# Side-chain substitutions in a nanobody against ComFB

The target is the competence protein ComFB from Ferrimonas, and the sequence used here may be one domain of it. The binder is a 122-residue nanobody.

Target sequence: MIADIRNYYEILLDQEVQDRQLHQAYSKEQLADLYCLTLNQLPCRYFRHQVDLSAYASTDELIAMQKNVEQAIERAQGYIEKHPRTD

Starting nanobody: QVQLVESGGGLVQPGGSLRLSCAASGRSVSSFSSFKMAWFRQAPGQGLEAVATISGINGGTYYADSVKGRFTISRDNSKNTLYLQMNSLRAEDTAVYYCAAKELVKSTFDYWGQGTLVTVSS

This is the structural model for those sequences.
């Protein structure tokens, strides 16, 4: 059986959305836009589902990954707020 | 590996203020500055609510709507201490408040304090 593969940046983005409580700030449509805008700024970092990245990634890599996610989500938030839906 | 101990809870009148502290210690405490830290609360008979979060990377802060404008989360990395300043307290703020920490890139808050009780009574 092949193990599931996930992009770790999607996991980090889910965590940021939860920790920033963005479900309170954005509609379902805006959250979908946020995910696309954020992930398209980030590299892929594929891992098997059972692997703990912190166990074998360097501290410098972990800091860079977290910084990349935070910068990317903040840029995406800025875009969404600058271009509000007016339908 | 990291122990969190809250303090500063107590009884306060509506409209009053309290400042909660959370001291971190232990073998991994040297990484405190990179941890995402948060305050959670649990009122009697209620589920756990995330109150405020602070990033270890950029120091950004995020709040539940119920506390925005009244509560302020902050940290002092030189003292390995997290704070929650609570102003304009209301009866609905009565809860046990928990300090929590998430290691860099981890998916869950794995370190929790024992909690400190805040009672707001008229």
């Amino acid at each position: 059986m092949i193990a599931d593969i996930r992009n770790y940046y999607e996991i980090l983005l889910d965590q940021e959305v939860q920790d920033r409580q963005l479900h309170q700030a954005y509609s379902k449509e805006q959250l979908a836009d946020l995910y696309c805008l954020t992930l398209n700024q980030l590299p892929c970092r594929y891992f098997r589902h059972q692997v703990d990245l912190s166990a074998y990634a360097s501290t410098d890599e972990l800091i860079a990954m977290q910084k990349n996610v935070e910068q990317a989500i903040e840029r995406a938030q800025g875009y969404i707020e600058k271009h509000p839906r007016t339908d | 590996q990291v122990q969190l101990v809250e303090s500063g809870g107590g009884l306060v009148q509506p409209g009053g203020s309290l400042r909660l502290s959370c001291a971190a210690s232990g073998r991994s405490v040297s990484s405190f500055s990179s941890f995402k830290m948060a305050w959670f609360r649990q009122a009697p008979g209620q589920g756990l609510e995330a109150v405020a979060t602070i990033s270890g990377i950029n120091g950004g802060t995020y709040y539940a709507d119920s506390v925005k404008g009244r509560f302020t989360i902050s940290r002092d990395n030189s003292k390995n201490t997290l704070y929650l300043q609570m102003n304009s307290l209301r009866a609905e703020d009565t809860a046990v408040y928990y300090c929590a920490a998430k290691e860099l890139v981890k998916s869950t808050f794995d370190y929790w304090g024992q909690g400190t009780l805040v009672t707001v009574s008229s």

The site is mostly helical and rich in charge. It includes the target's acidic E16, D19, E70 and E74, its basic R20 and K67, and a less polar surface around L62, I63 and Q66. Numbering runs sequentially along each chain and follows no antibody scheme.

Every structure and binding outcome described here is predicted by computation, not measured. Each candidate is compared with its parent, the best design up to that point. Substitutions are always in the nanobody, and target residues are identified as such.

## Candidate 1: I57V+G60S

I57V+G60S, both in CDR2, is predicted to strengthen binding. Valine is one carbon smaller than isoleucine but still rests against target Q66, K67 and E70. G60 has no lasting contact, whereas the new serine hydroxyl hydrogen-bonds to target E74. The nanobody's N58 also settles against target E70. Giving a carboxylate a new donor plausibly helps, although the two substitutions cannot be separated. This candidate becomes the parent.

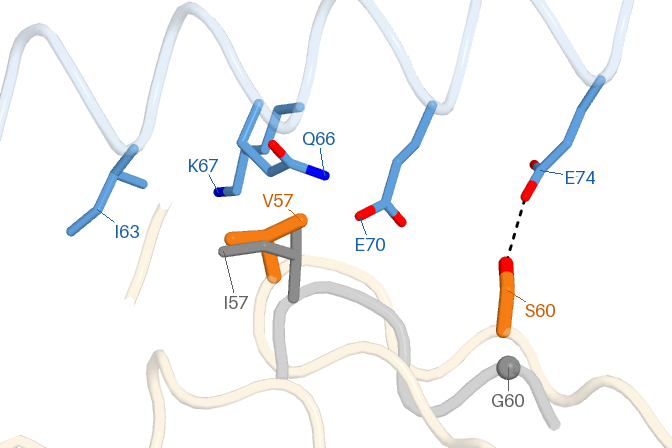
I57V+G60S near target Q66, K67, E70 and E74, with old side chains gray, new ones orange and target residues blue. Throughout, dashed lines are the polar contacts of just the one model drawn; some don't hold up in repeat predictions, and the text doesn't count them.

## Candidate 2: Y62Q+S107L

With Y62Q+S107L, predicted affinity falls sharply. Y62 in CDR2 lies against target R20 and hydrogen-bonds to both it and target E74. Glutamine keeps the packing but makes neither bond. In CDR3, leucine meets target Q15 much as S107 does, and V57, V105 and K106 each lose a contact. The missing tyrosine bonds are a likely cause, and the parent stays.

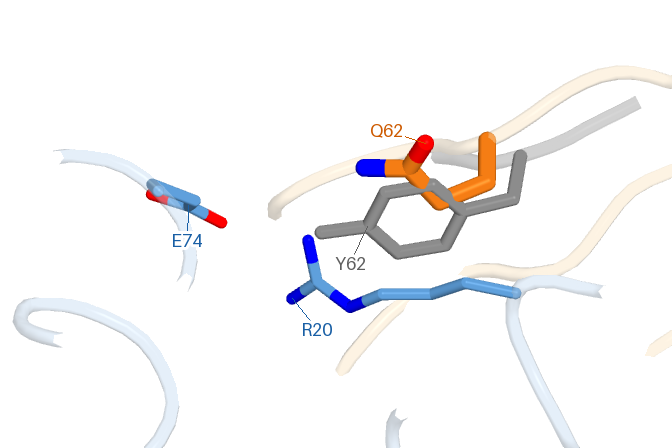
Y62Q beside target R20 and E74.

## Candidate 3: N58T+V105G+D110G

Predicted affinity rises with N58T+V105G+D110G. In CDR2, threonine preserves asparagine's hydrogen bond and packing with target E70 and also leans on target K67. In CDR3, V105 has a backbone hydrogen bond to target Y8 and nonpolar contacts with target L12 and L62, while glycine only grazes that area. Position 110, also in CDR3, has no stable contact before or after.

Threonine's methyl group may suit the hydrocarbon stem of the target lysine, but so much is lost that the contacts do not fully explain the gain. All three substitutions are carried forward.

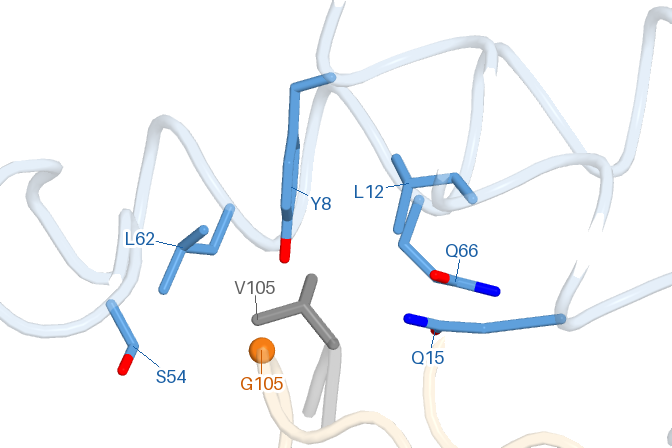
V105G near target Y8, L12, S54 and L62.

## Candidate 4: K36N+Y62Q

K36N+Y62Q is predicted to weaken binding greatly. In the parent, K36 of CDR1 forms salt bridges with target E16 and D19, and Y62 links target R20 and E74. The candidate cannot be placed reliably on the target, so its contacts are unknown. A short, neutral asparagine cannot form salt bridges, which probably compounds the loss of tyrosine. Neither substitution is kept.

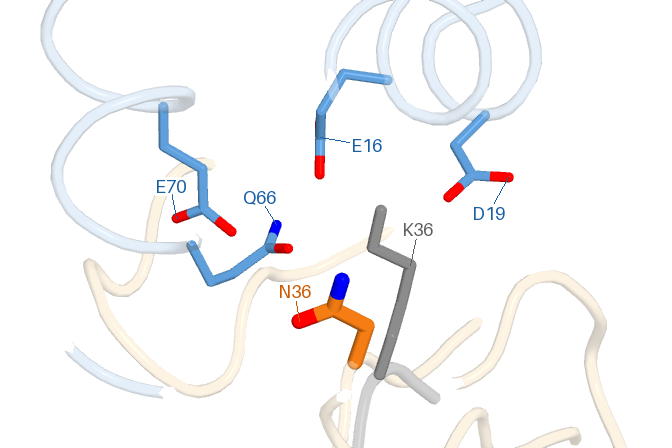
K36N with target E16, D19, Q66 and E70.

## Candidate 5: V57E+Y62K

V57E+Y62K brings a large decrease in predicted affinity. The parent's V57 nestles among target I63, Q66 and K67, but no dependable arrangement emerges for the candidate. Glutamate would put a negative charge on that partly nonpolar surface, near target E70, while lysine would replace the tyrosine ring with a positive charge beside target R20. Either mismatch could contribute, and the parent is retained.

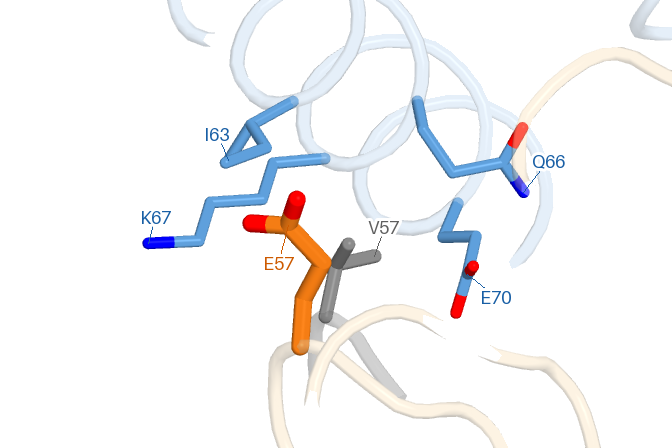
V57E laid onto the parent's pose, near target I63, Q66, K67 and E70.

## Candidate 6: T58L+S60R+S107L

Predicted affinity decreases with T58L+S60R+S107L. L58 still touches target K67 and E70 but lacks the hydroxyl that bonds to the glutamate. R60 replaces serine's hydrogen bond to target E74 with a salt bridge and packing. L107 makes firmer contact with target Q15, which also gains a hydrogen bond from the nanobody's K102.

Added contacts therefore need not improve a design. The lost threonine bond, or the cost of ordering a flexible arginine, may outweigh them. The parent is unchanged.

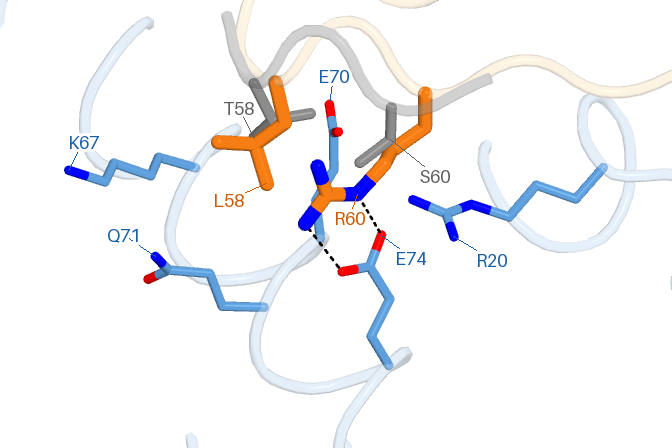
T58L+S60R beside target K67, E70 and E74.

## Candidate 7: L104I+S107A

L104I+S107A, both in CDR3, increases predicted affinity. Isoleucine covers the same target residues as leucine, L62, I63 and Q66, and alanine brushes target Q15 as lightly as serine does. Elsewhere, S34 in CDR1 gains contact with target I63, K36 loses its packing against target D19 while keeping the salt bridge, and K106 loses a salt bridge to target D52.

Isoleucine branches closer to the backbone and may fit this patch better, though the contacts do not settle the cause. This candidate is the new parent.

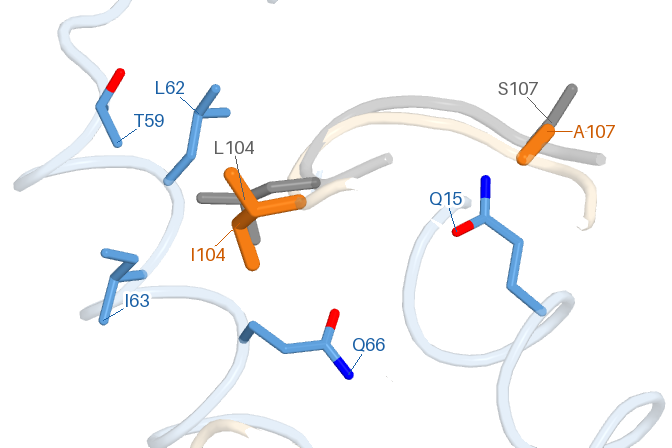
L104I+S107A with target Q15, L62, I63 and Q66.

## Candidate 8: T58N+I104L

T58N+I104L restores two starting residues, and predicted affinity falls steeply. Asparagine keeps the hydrogen bond to target E70 but gives up threonine's contact with target K67. Leucine has the same partners as isoleucine, yet S34 parts from target I63. This suggests that a beta-branched side chain, one that forks at its first carbon, helps at one or both positions. The parent keeps T58 and I104.

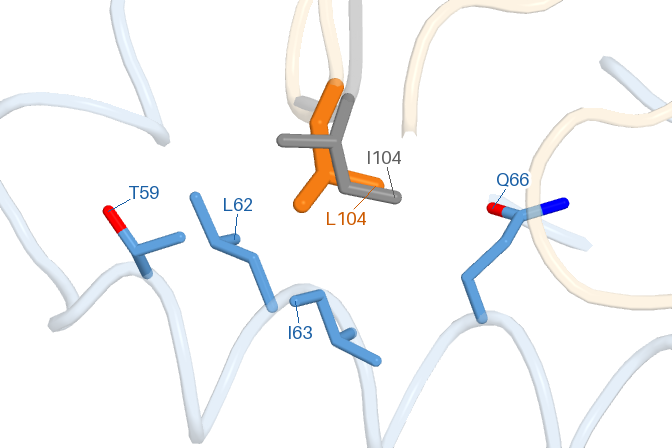
I104L against target T59, L62, I63 and Q66.

## Candidate 9: T53F+Y62R

The CDR2 pair T53F+Y62R is predicted to weaken binding substantially. T53 only skims target D19, whereas phenylalanine presses against target R20. R62 also lies against that arginine and bonds to its backbone, but the tyrosine's link to target E74 is gone. That loss, along with two positive side chains side by side, may outweigh the new aromatic contact. The candidate is set aside.

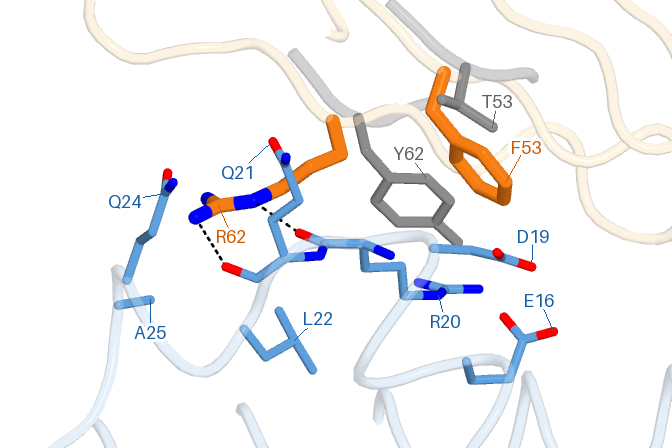
T53F+Y62R near target D19, R20 and Q21.

## Candidate 10: T58E+K102H+I104N

Predicted affinity drops far below the parent's with T58E+K102H+I104N. No trustworthy complex is obtained, so any explanation rests on the parent's contacts. Glutamate at 58 would face the like-charged target E70. Histidine, mostly neutral, is a poor substitute for the salt bridge from K102 in CDR3 to target D19. Asparagine would set a polar amide against target L62 and I63. None can be singled out, and none is kept.

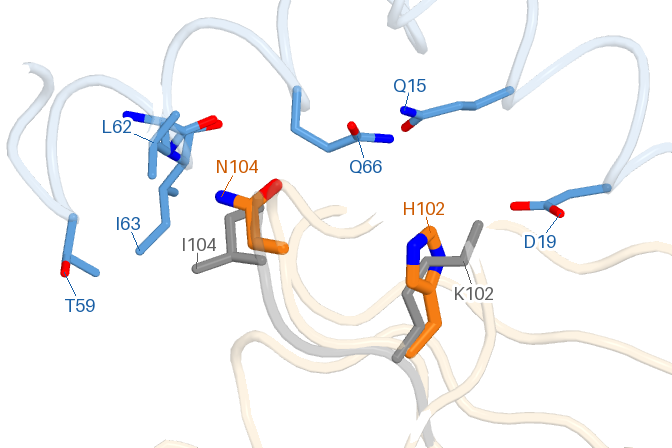
K102H+I104N laid onto the parent's pose, with target D19, L62, I63 and Q66.

## Candidate 11: S55D+K102N

S55D+K102N sharply decreases predicted affinity. In the parent, S55 of CDR2 hydrogen-bonds to target E70 and K102 pairs with target D19. The candidate's position on the target is uncertain. Adding a negative charge and removing a positive one, each opposite an acidic residue, probably spoils the electrostatic match. The parent stands.

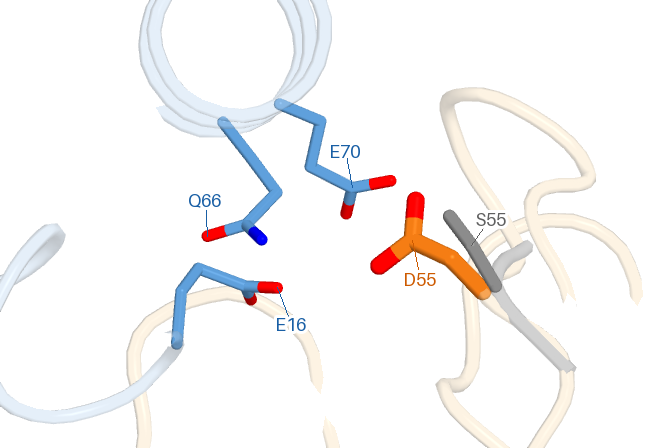
S55D laid onto the parent's pose, near target E16, Q66 and E70.

## Candidate 12: Y62L+G105M

A large fall in predicted affinity follows Y62L+G105M. Leucine stays against target R20 but cannot make tyrosine's hydrogen bonds. Methionine reaches target Y8, L12 and L62, filling a region that glycine hardly engages. Whatever that filling is worth alone, it does not appear to make up for the tyrosine. Both substitutions are dropped.

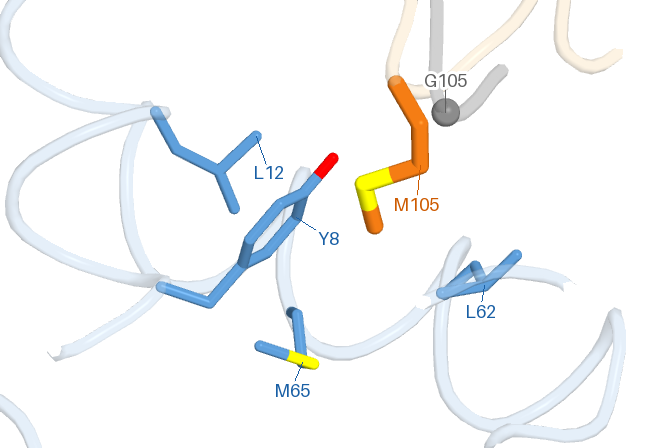
G105M among target Y8, L12, L62 and M65.

## Candidate 13: V57I+S60G

V57I+S60G reverses the first candidate's substitutions and is predicted to weaken binding. Isoleucine adds target I63 to valine's contacts with target Q66 and K67. However, glycine forfeits the hydrogen bond to target E74, and T58 loses touch with target K67. The V57 and S60 pair is thus favored in two different backgrounds and remains in the parent.

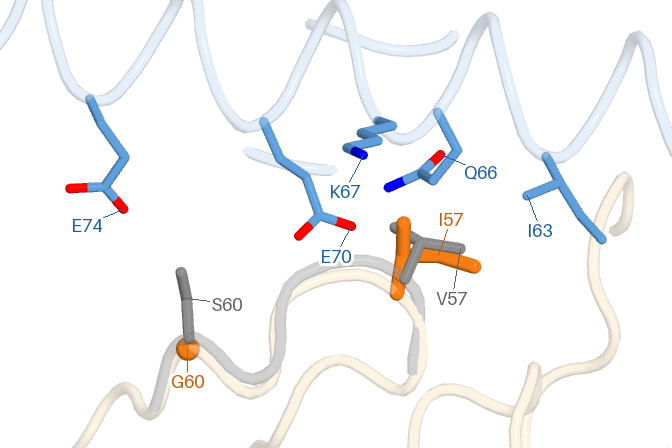
V57I+S60G with target I63, Q66, K67 and E74.

## Candidate 14: S34Y+S55G

With S34Y+S55G, predicted affinity decreases greatly. Tyrosine touches target I63, as serine does, while glycine removes the S55 hydrogen bond to target E70. T58 leaves target K67, and new contacts form elsewhere with target D19, D52 and E70. The missing hydroxyl, a looser CDR2 or the bulk of tyrosine could each be responsible. Both serines stay.

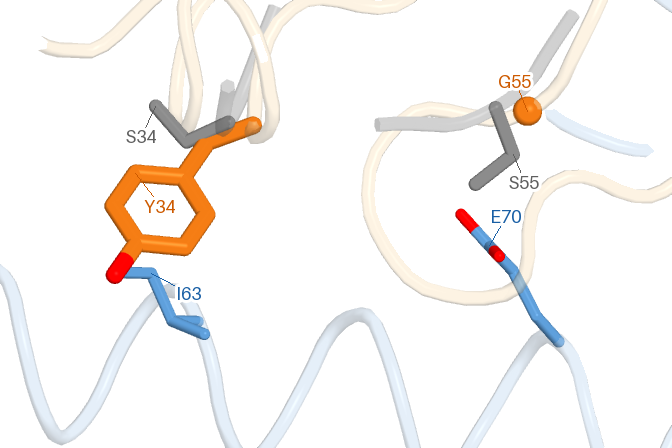
S34Y+S55G beside target I63 and E70.

## Candidate 15: V57A+T58N+I104L

V57A+T58N+I104L is predicted to make binding much weaker. Alanine still meets target Q66 and K67, but position 58 loses target K67, position 104 loses target Q66, and S34 loses target I63. Candidate 8 shows that T58N+I104L alone is enough for a large predicted fall, so little can be concluded about alanine. The parent carries on.

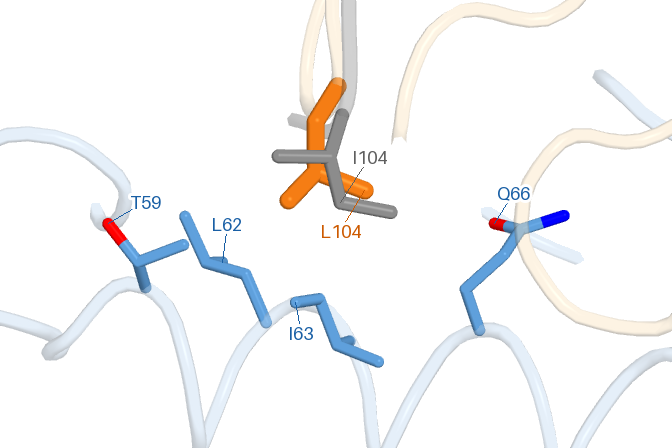
I104L near target T59, L62, I63 and Q66.

## Candidate 16: K36G+Y62F

Predicted affinity falls a long way with K36G+Y62F. Glycine abandons the salt bridges to target E16 and D19. Phenylalanine keeps a ring against target R20 but, lacking the hydroxyl, bonds to neither it nor target E74. New polar contacts from A50, T53 and K106 do not compensate. The result fits a role for the tyrosine hydroxyl, though losing the lysine could also account for it. Neither change is adopted.

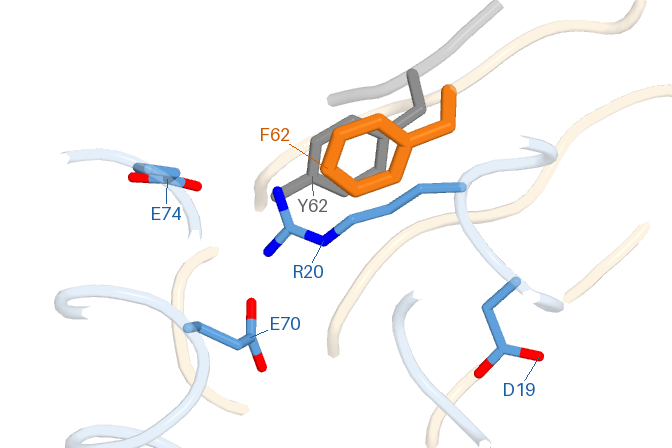
Y62F with target D19, R20, E70 and E74.

## Candidate 17: V57I+S60L

V57I+S60L lowers predicted affinity. Isoleucine again reaches target I63, while S34 loses its contact there. Leucine lies against target E74 in place of serine's hydrogen bond, offering hydrocarbon to a charged group. As in candidate 13, the cost may come from the missing bond, the larger residue at 57, or both. The parent is kept.

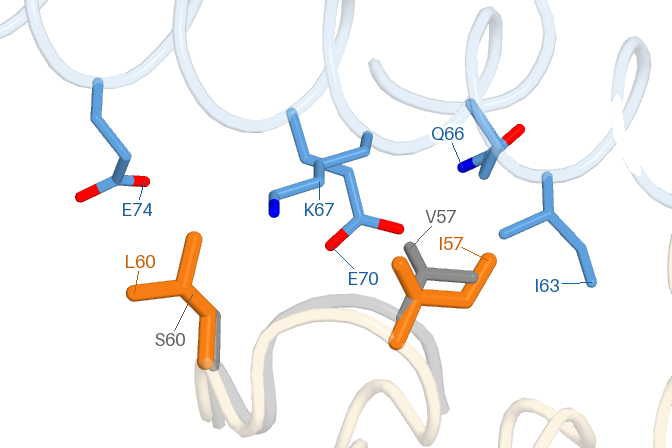
V57I+S60L near target I63, Q66, K67 and E74.

## The resulting design: I57V+N58T+G60S+L104I+V105G+S107A+D110G

Candidate 7 is the best overall. Its predicted affinity is far higher than the starting nanobody's, and its interface is modelled with confidence.

Final sequence: QVQLVESGGGLVQPGGSLRLSCAASGRSVSSFSSFKMAWFRQAPGQGLEAVATISGVTGSTYYADSVKGRFTISRDNSKNTLYLQMNSLRAEDTAVYYCAAKEIGKATFGYWGQGTLVTVSS

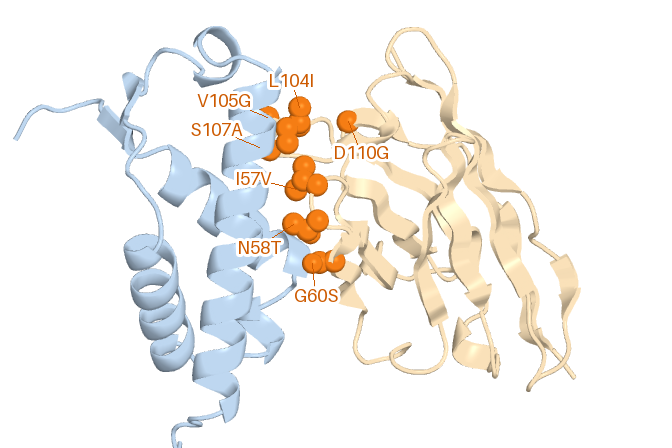
The whole final complex, with the target pale blue, the nanobody pale orange and side chains that differ from the start as orange spheres.

## What this target wants from a binder

Every candidate combines substitutions, so preferences at single positions are inferences. The predictions favor lysines at nanobody positions 36 and 102, facing the acidic patch of target E16 and D19. They also favor small hydroxyl side chains in CDR2, with S55 and T58 bonding to target E70 and S60 to target E74. Y62 combines a ring against target R20 with hydrogen bonds to target R20 and E74, and every candidate that replaces it has much lower predicted affinity.

For packing, the predictions favor compact, beta-branched residues: V57 and T58 around target K67, and I104 on target L62, I63 and Q66, with S34 also touching target I63. Small residues suffice at 105 and 107.

The changes to avoid, according to these predictions, are acidic residues at 55, 57 or 58, loss of either lysine, a polar residue at 104, and bulk gained at the expense of a hydrogen-bonding hydroxyl.